# Refining a minibinder against a DUF6915 domain-containing protein

The target is a DUF6915 domain-containing protein.

Target sequence: MNAVKHAELSVHRRGGHRDDYYPLHDFMDSTKELCSDNRHRILHTLWGIKRVIIPIFGHTLTNADGKRINVKDLCEQDHVLPDYRNRFIPTLADFAEAVEANPDDAHRLQTFFNAYQHDEPLRDLLLSPLSQTGRLKSLWFTHNSWFLNEIVPRVLNRPPRFQEFSLSPADFFRRMRFEPWMDNGHGVPPSAQQTLSLLHPSS

Starting binder: GLEISKDDVESSVKKAKEKGIKISPKVVERMLKKILKQLEKEVPGFELSLVFERFINVLDDMVYYAKIDKKFKEKLKEEFGIEV

Predicted structure:
Amino acid sequence: MNAVKHAELSVHRRGGHRDDYYPLHDFMDSTKELCSDNRHRILHTLWGIKRVIIPIFGHTLTNADGKRINVKDLCEQDHVLPDYRNRFIPTLADFAEAVEANPDDAHRLQTFFNAYQHDEPLRDLLLSPLSQTGRLKSLWFTHNSWFLNEIVPRVLNRPPRFQEFSLSPADFFRRMRFEPWMDNGHGVPPSAQQTLSLLHPSS
Amino acid sequence: GLEISKDDVESSVKKAKEKGIKISPKVVERMLKKILKQLEKEVPGFELSLVFERFINVLDDMVYYAKIDKKFKEKLKEEFGIEV
């Protein structure tokens, strides 16, 4: 479903005008410029909504009818669920499981960490994939030129500072397998099982 | 090394309760210790606060899965005594 169709769905459900919703829906799909298939949907996650969309667009928006719309609900109901046949909202961990780890990841990421380690808001944002997934390799979702130059300035309301760190997002998408669930919900993402594994008494 | 204190467990049980989750301190402690081991393997030298941030994210995922998957919700209650 494209951003125009998502915005039309929002008008149908909530009233107002298509332009009230289109900028948010278009932004959620903007990662398609980084990867042309549905692996691009890293913002179609609970992490993406909480750490990227809400900080940029706010917790609420007011439509042309004066109605206050919950942005989290808008993202989940009008964008992500429809894109996955109303079956689930993936987590960032579901995408991270599809990414192949590289032996050099820790060394390369340490260089980034040294540059931002004392900047608490930036550190919290850039490390958030690790707190979401428990996997080091997920840090590439934030430690790339797109996130550092396009997302961080908008989330933290700051000028870009990492233009010299030119790791391409294409590098991590190339390492990401296309899983059946990524095909518009034609499979089951693994994260429910990962959650259960943390509850069991033994490994 | 980093260790999970009794106060950490109690604070984490409070956080779960704030999200509408009924969960025993024993299960919370197990989750925190497993998360700690996971992060120790992945990232030497991380701050303990990362364990608690991950715990909160896991709780949020758990609430979501219980909402959309009735069998998952039932399994949480029957196998782990977790009510969401």

All structures here are computer models, and every effect on binding is predicted from them rather than measured.

## Step 1: Positions 42 and 54

The binder receives tyrosine in place of Glu42, which touches target Arg135 and Leu136, and glutamate in place of Arg54, which lies along target Ser131 to Gly134. In silico, the variant greatly underperforms the starting design, which remains the baseline. No reliable binding arrangement emerges, so contacts cannot explain the loss.

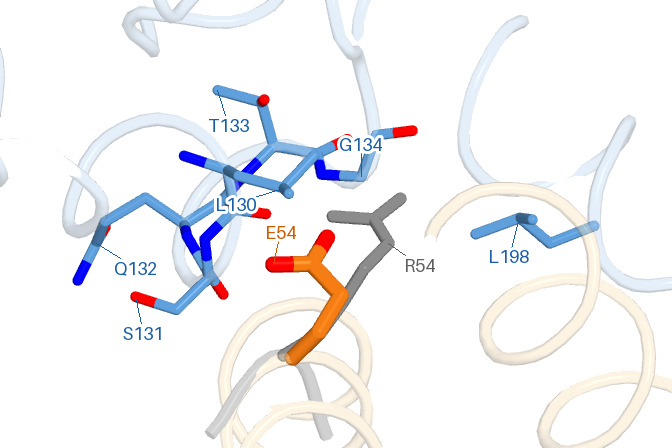
Glutamate (orange) in place of binder Arg54 (gray), with target Leu130 to Gly134 and Leu198 in blue. Throughout, dashed lines are the polar contacts of just the one model drawn; only those that persist from model to model count as bonds in the text.

## Step 2: Position 61

Phenylalanine goes in place of binder Asp61, a hydrogen-bond partner of target Gln132. The mutation outperforms the baseline in silico and is kept. The ring rests against target Thr91, Ser191, Ala192 and Thr195, suggesting that this patch favors nonpolar bulk over a small charged group.

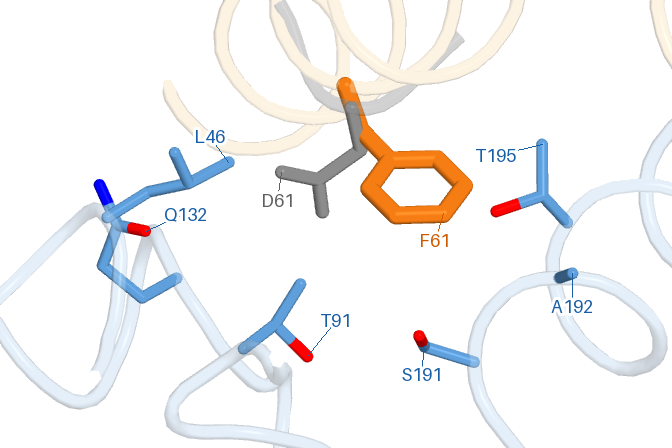
Phenylalanine in place of binder Asp61, near target Thr91, Gln132, Ser191, Ala192 and Thr195.

## Step 3: Positions 27 and 54

This step puts methionine in place of binder Val27, which grazes target Leu199, and asparagine in place of Arg54, which contacts target Ser131 to Thr133. The pair underperforms badly in silico and is dropped. Methionine finds no lasting partner, asparagine only brushes target Gln132 to Gly134, and binder Asn57 loses two hydrogen bonds. Asparagine may be too short here.

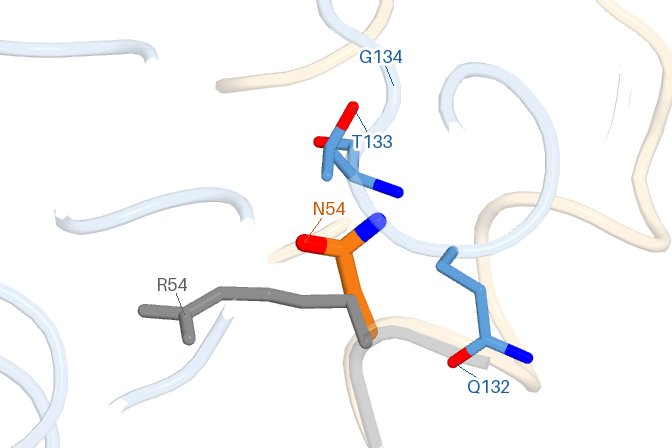
Asparagine in place of binder Arg54, near target Gln132 to Gly134, with the old binder overlaid on the new pose.

## Step 4: Positions 54 and 72

The binder takes glutamine in place of Arg54, beside target Ser131 to Thr133, and isoleucine in place of Phe72, which covers target Ala192 and Leu196. By a wide margin, the result underperforms in silico, and the baseline stands. The binder cannot be placed with confidence, leaving the cause open.

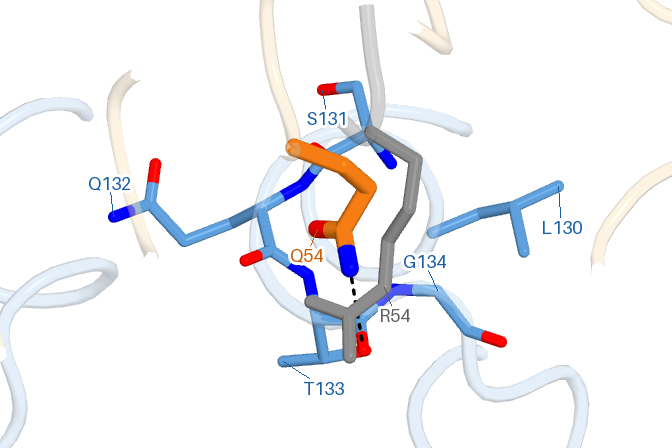
Glutamine in place of binder Arg54, near target Leu130 to Gly134.

## Step 5: Positions 35 and 72

Valine goes in place of binder Ile35, which meets target Leu198, and threonine in place of Phe72, which meets target Ala192 and Leu196. This variant strongly underperforms in silico and is discarded. Valine still reaches its partner, but threonine holds no stable contact, making the missing ring the likelier cause.

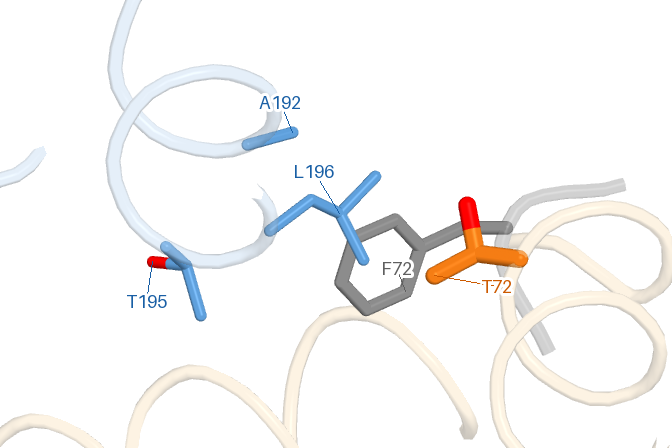
Threonine in place of binder Phe72, near target Ala192, Thr195 and Leu196.

## Step 6: Positions 34 and 44

The binder gets glutamate in place of Lys34, which hydrogen-bonds to the target backbone at Ser197 and His200, and aspartate in place of Pro44, a loop residue without a regular partner. In silico the pair underperforms heavily, so neither is kept. Glutamate touches target Leu198 but loses both bonds, probably because it cannot donate hydrogens to backbone carbonyls.

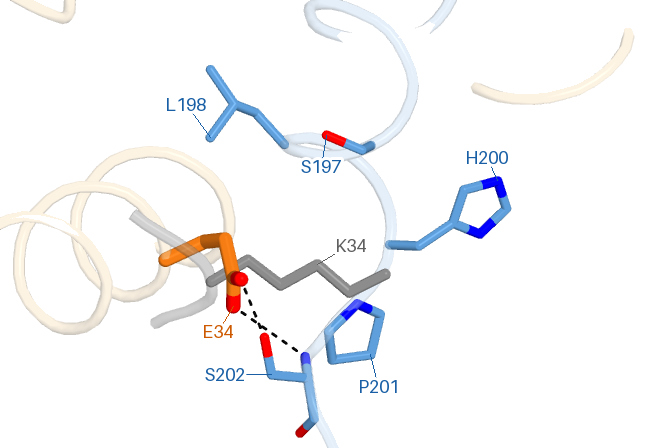
Glutamate in place of binder Lys34, near target Ser197 to Ser202.

## Step 7: Positions 30 and 35

Tyrosine goes in place of binder Arg30, which contacts target Leu199 to Pro201, and serine in place of Ile35, which leans on target Leu198. The design underperforms sharply in silico and is set aside. Tyrosine touches only target Pro201, losing arginine's hydrogen bond to the Leu199 backbone, while serine scarcely reaches Leu198. Either loss could be responsible.

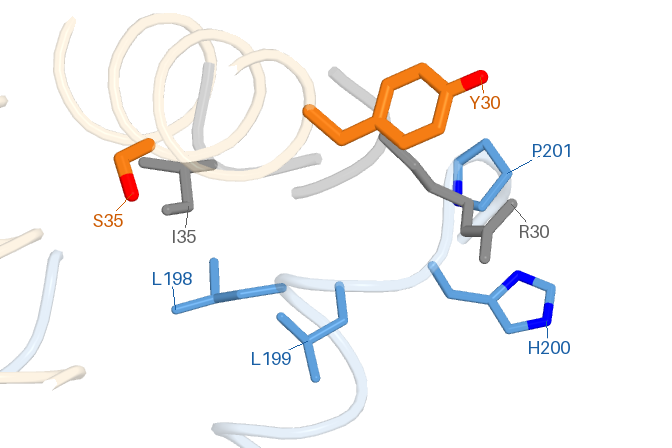
Tyrosine in place of binder Arg30 and serine in place of Ile35, near target Leu198 to Pro201.

## Step 8: Position 61

Next comes leucine in place of binder Phe61, whose ring contacts target Thr91, Ser191, Ala192 and Thr195. Leucine greatly underperforms in silico, and phenylalanine stays. Of those partners only Thr91 remains, which suggests that the patch needs a ring's breadth as well as hydrophobicity.

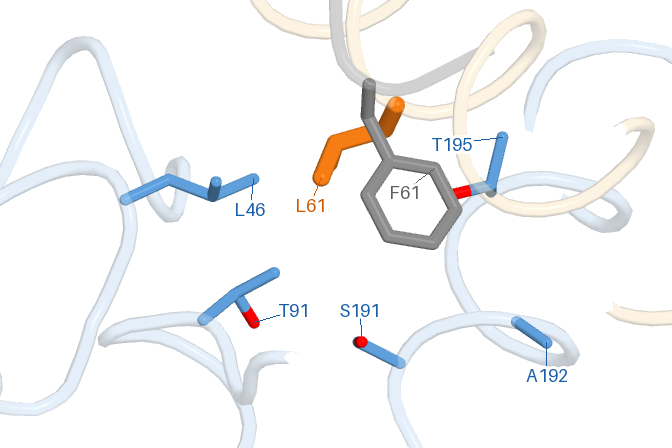
Leucine in place of binder Phe61, near target Thr91, Ser191, Ala192 and Thr195.

## Step 9: Positions 54 and 68

The binder receives phenylalanine in place of Arg54, along target Ser131 to Thr133, and threonine in place of Ile68, which skims target Arg87 and Phe88. Together they outperform the baseline in silico, and both carry forward. The ring covers target Ser131, Thr133 and Gly134, while threonine hydrogen-bonds to the backbone of target Arg87. The gain may come from either mutation or both.

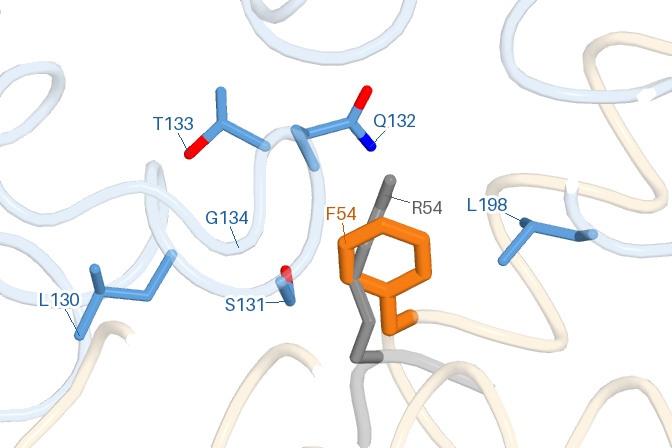
Phenylalanine in place of binder Arg54, near target Leu130 to Gly134 and Leu198.

## Step 10: Position 56

Glutamate goes in place of binder Ile56, which has no consistent contact with the target. In silico the variant roughly matches the baseline, and it is not adopted. Glutamate finds no partner either, so this position probably lies outside the interface.

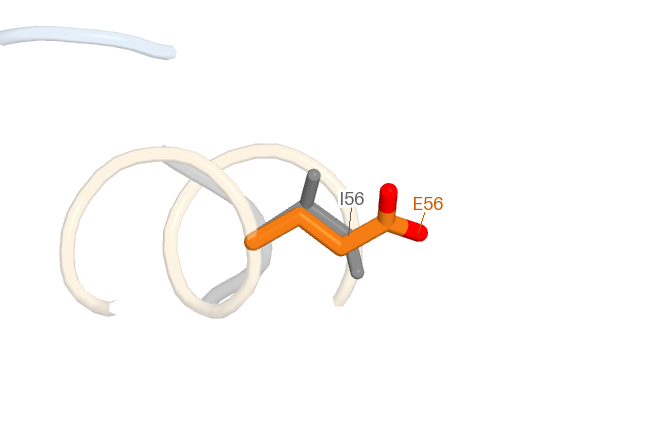
Glutamate in place of binder Ile56, with no target residue near enough to draw.

## Step 11: Positions 54 and 65

This step puts leucine in place of binder Phe54, over target Ser131, Thr133 and Gly134, and arginine in place of Tyr65, against target Phe88, Pro189 and Ala192. The combination underperforms severely in silico and is dropped. Removing two aromatic rings may cost packing, but the modelled complex is too uncertain to show this.

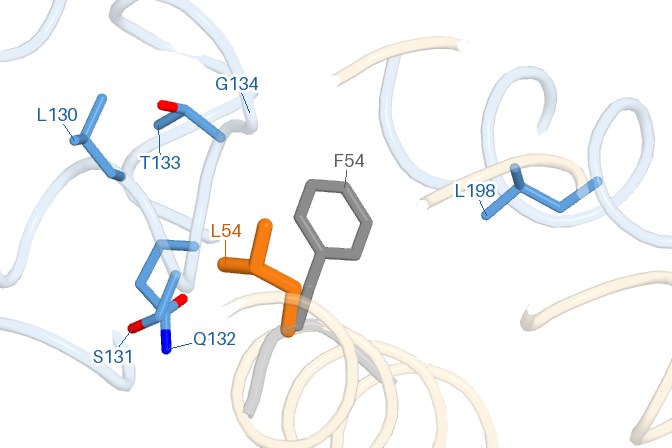
Leucine in place of binder Phe54, near target Leu130 to Gly134, with the variant overlaid on the earlier pose.

## Step 12: Position 31

Isoleucine goes in place of binder Met31, which rests on target Leu199. The mutation underperforms in silico, so methionine stays. Isoleucine keeps that contact, but binder Ile35 loses target Leu198 and binder Val58 loses target Thr195. The stiffer, branched side chain may disturb nearby packing.

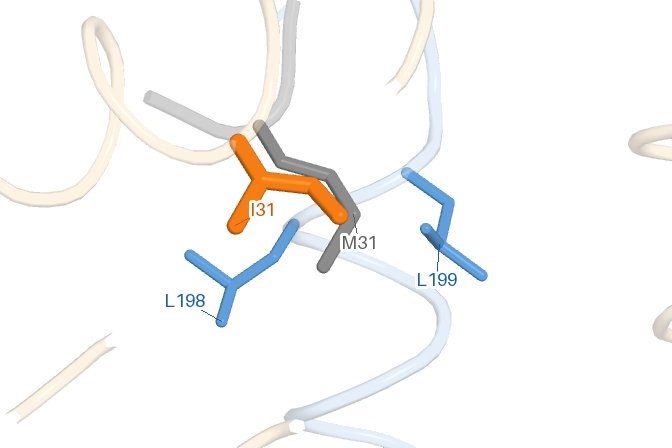
Isoleucine in place of binder Met31, near target Leu198 and Leu199.

## Step 13: Positions 42 and 54

The binder takes methionine in place of Glu42, next to target Arg135, and isoleucine in place of Phe54, over target Ser131, Thr133 and Gly134. In silico this underperforms by a large margin, leaving the baseline unchanged. Methionine reaches target Ala106, Leu109 and Leu136, and isoleucine shifts to target Leu130 and Ser131. Binder Asn57 again loses hydrogen bonds, hinting that position 54 helps seat its helix.

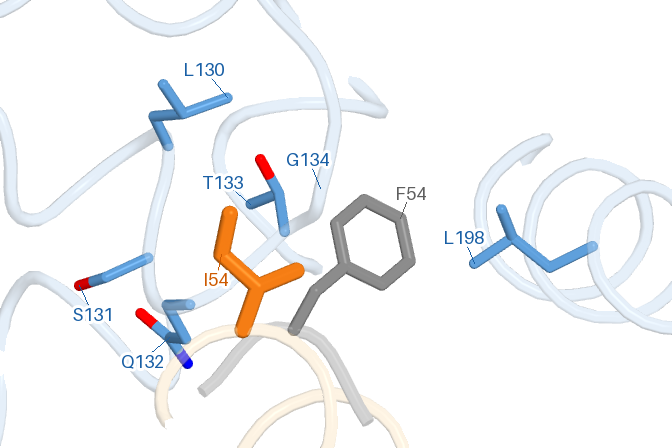
Isoleucine in place of binder Phe54, near target Leu130 to Gly134 and Leu198.

## Step 14: Positions 34 and 72

Arginine goes in place of binder Lys34, which bonds to the target backbone at Ser197, His200 and Ser202, and histidine in place of Phe72, against target Ala192, Thr195 and Leu196. The pair greatly underperforms in silico and is discarded. Arginine adds backbone hydrogen bonds, but histidine makes no lasting contact. As in step 5, a polar residue at position 72 is the likelier cause.

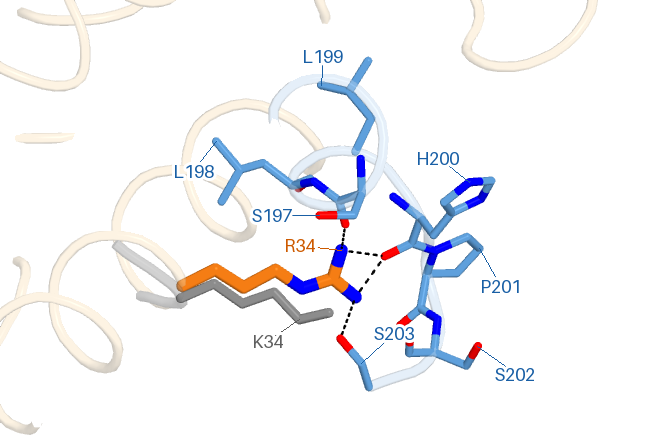
Arginine in place of binder Lys34, near target Ser197 to Ser203.

## Step 15: Positions 64 and 82

The binder gets serine in place of Tyr64 and valine in place of Ile82. The tyrosine touches target Leu46 and Ile89 and hydrogen-bonds to target Lys72 and Glu76; the isoleucine meets target Leu199. This variant outperforms the baseline in silico and replaces it. Serine retains only Leu46, and valine hardly reaches Leu199, so the contacts do not explain the gain.

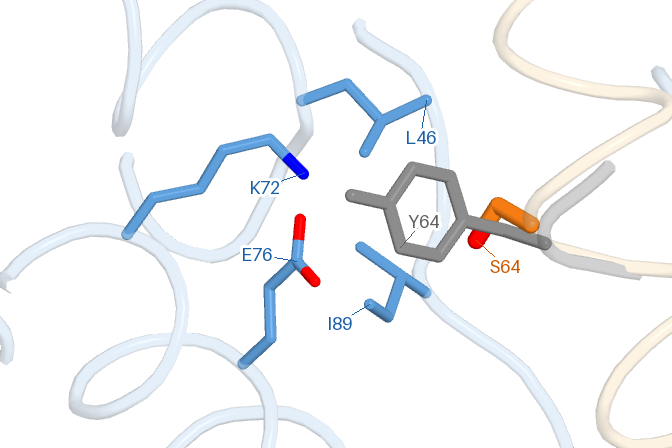
Serine in place of binder Tyr64, near target Leu46, Lys72, Glu76 and Ile89.

## Step 16: Position 38

Isoleucine goes in place of binder Gln38, which lightly touches target Thr133 to Arg135. The result is about level with the baseline in silico, and glutamine stays. Isoleucine merely grazes target Gly134 and Leu198, so neither side chain seems to contribute much.

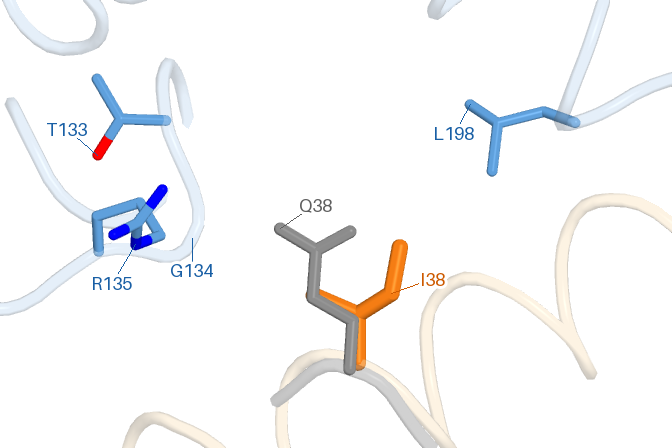
Isoleucine in place of binder Gln38, near target Thr133 to Arg135 and Leu198.

## What this target wants from a binder

The best design comes from step 15 and far outperforms the start in silico. Its mutations give it Phe54, Phe61, Ser64, Thr68 and Val82.

Final binder: GLEISKDDVESSVKKAKEKGIKISPKVVERMLKKILKQLEKEVPGFELSLVFEFFINVLDFMVSYAKTDKKFKEKLKEEFGVEV

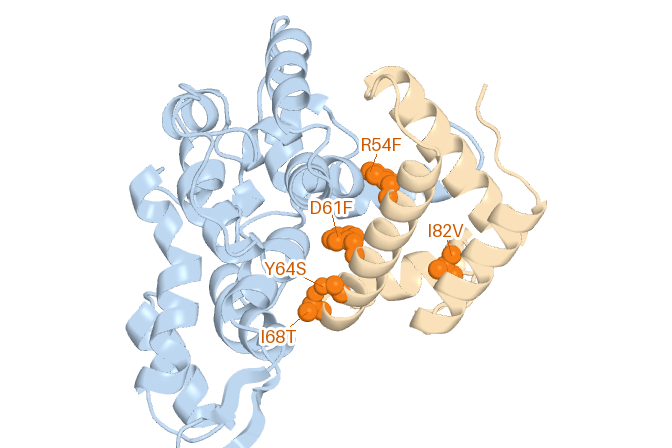
The final complex, with the target pale blue, the binder pale orange and the mutated side chains as orange spheres.

The predictions favor aromatic rings at three binder positions: Phe61 against target Thr91 and Ser191, Ala192 and Thr195; Phe54 across target Ser131 to Gly134; and Phe72 on target Ala192 and Leu196. Only Phe61 is tested in isolation. They also favor nonpolar packing from binder Met31 and Ile35 around target Leu198 and Leu199, with binder Arg30, Lys34, Asn57 and Thr68 hydrogen-bonding to the target backbone. Positions 64 and 82 accept smaller residues, and positions 38 and 56 tolerate the changes tried.

The predictions disfavor leucine at binder position 61 and, less strongly, isoleucine at 31. Paired mutations suggest also avoiding glutamate, amide or branched aliphatic side chains at 54, polar residues at 72, and a negative charge at 34.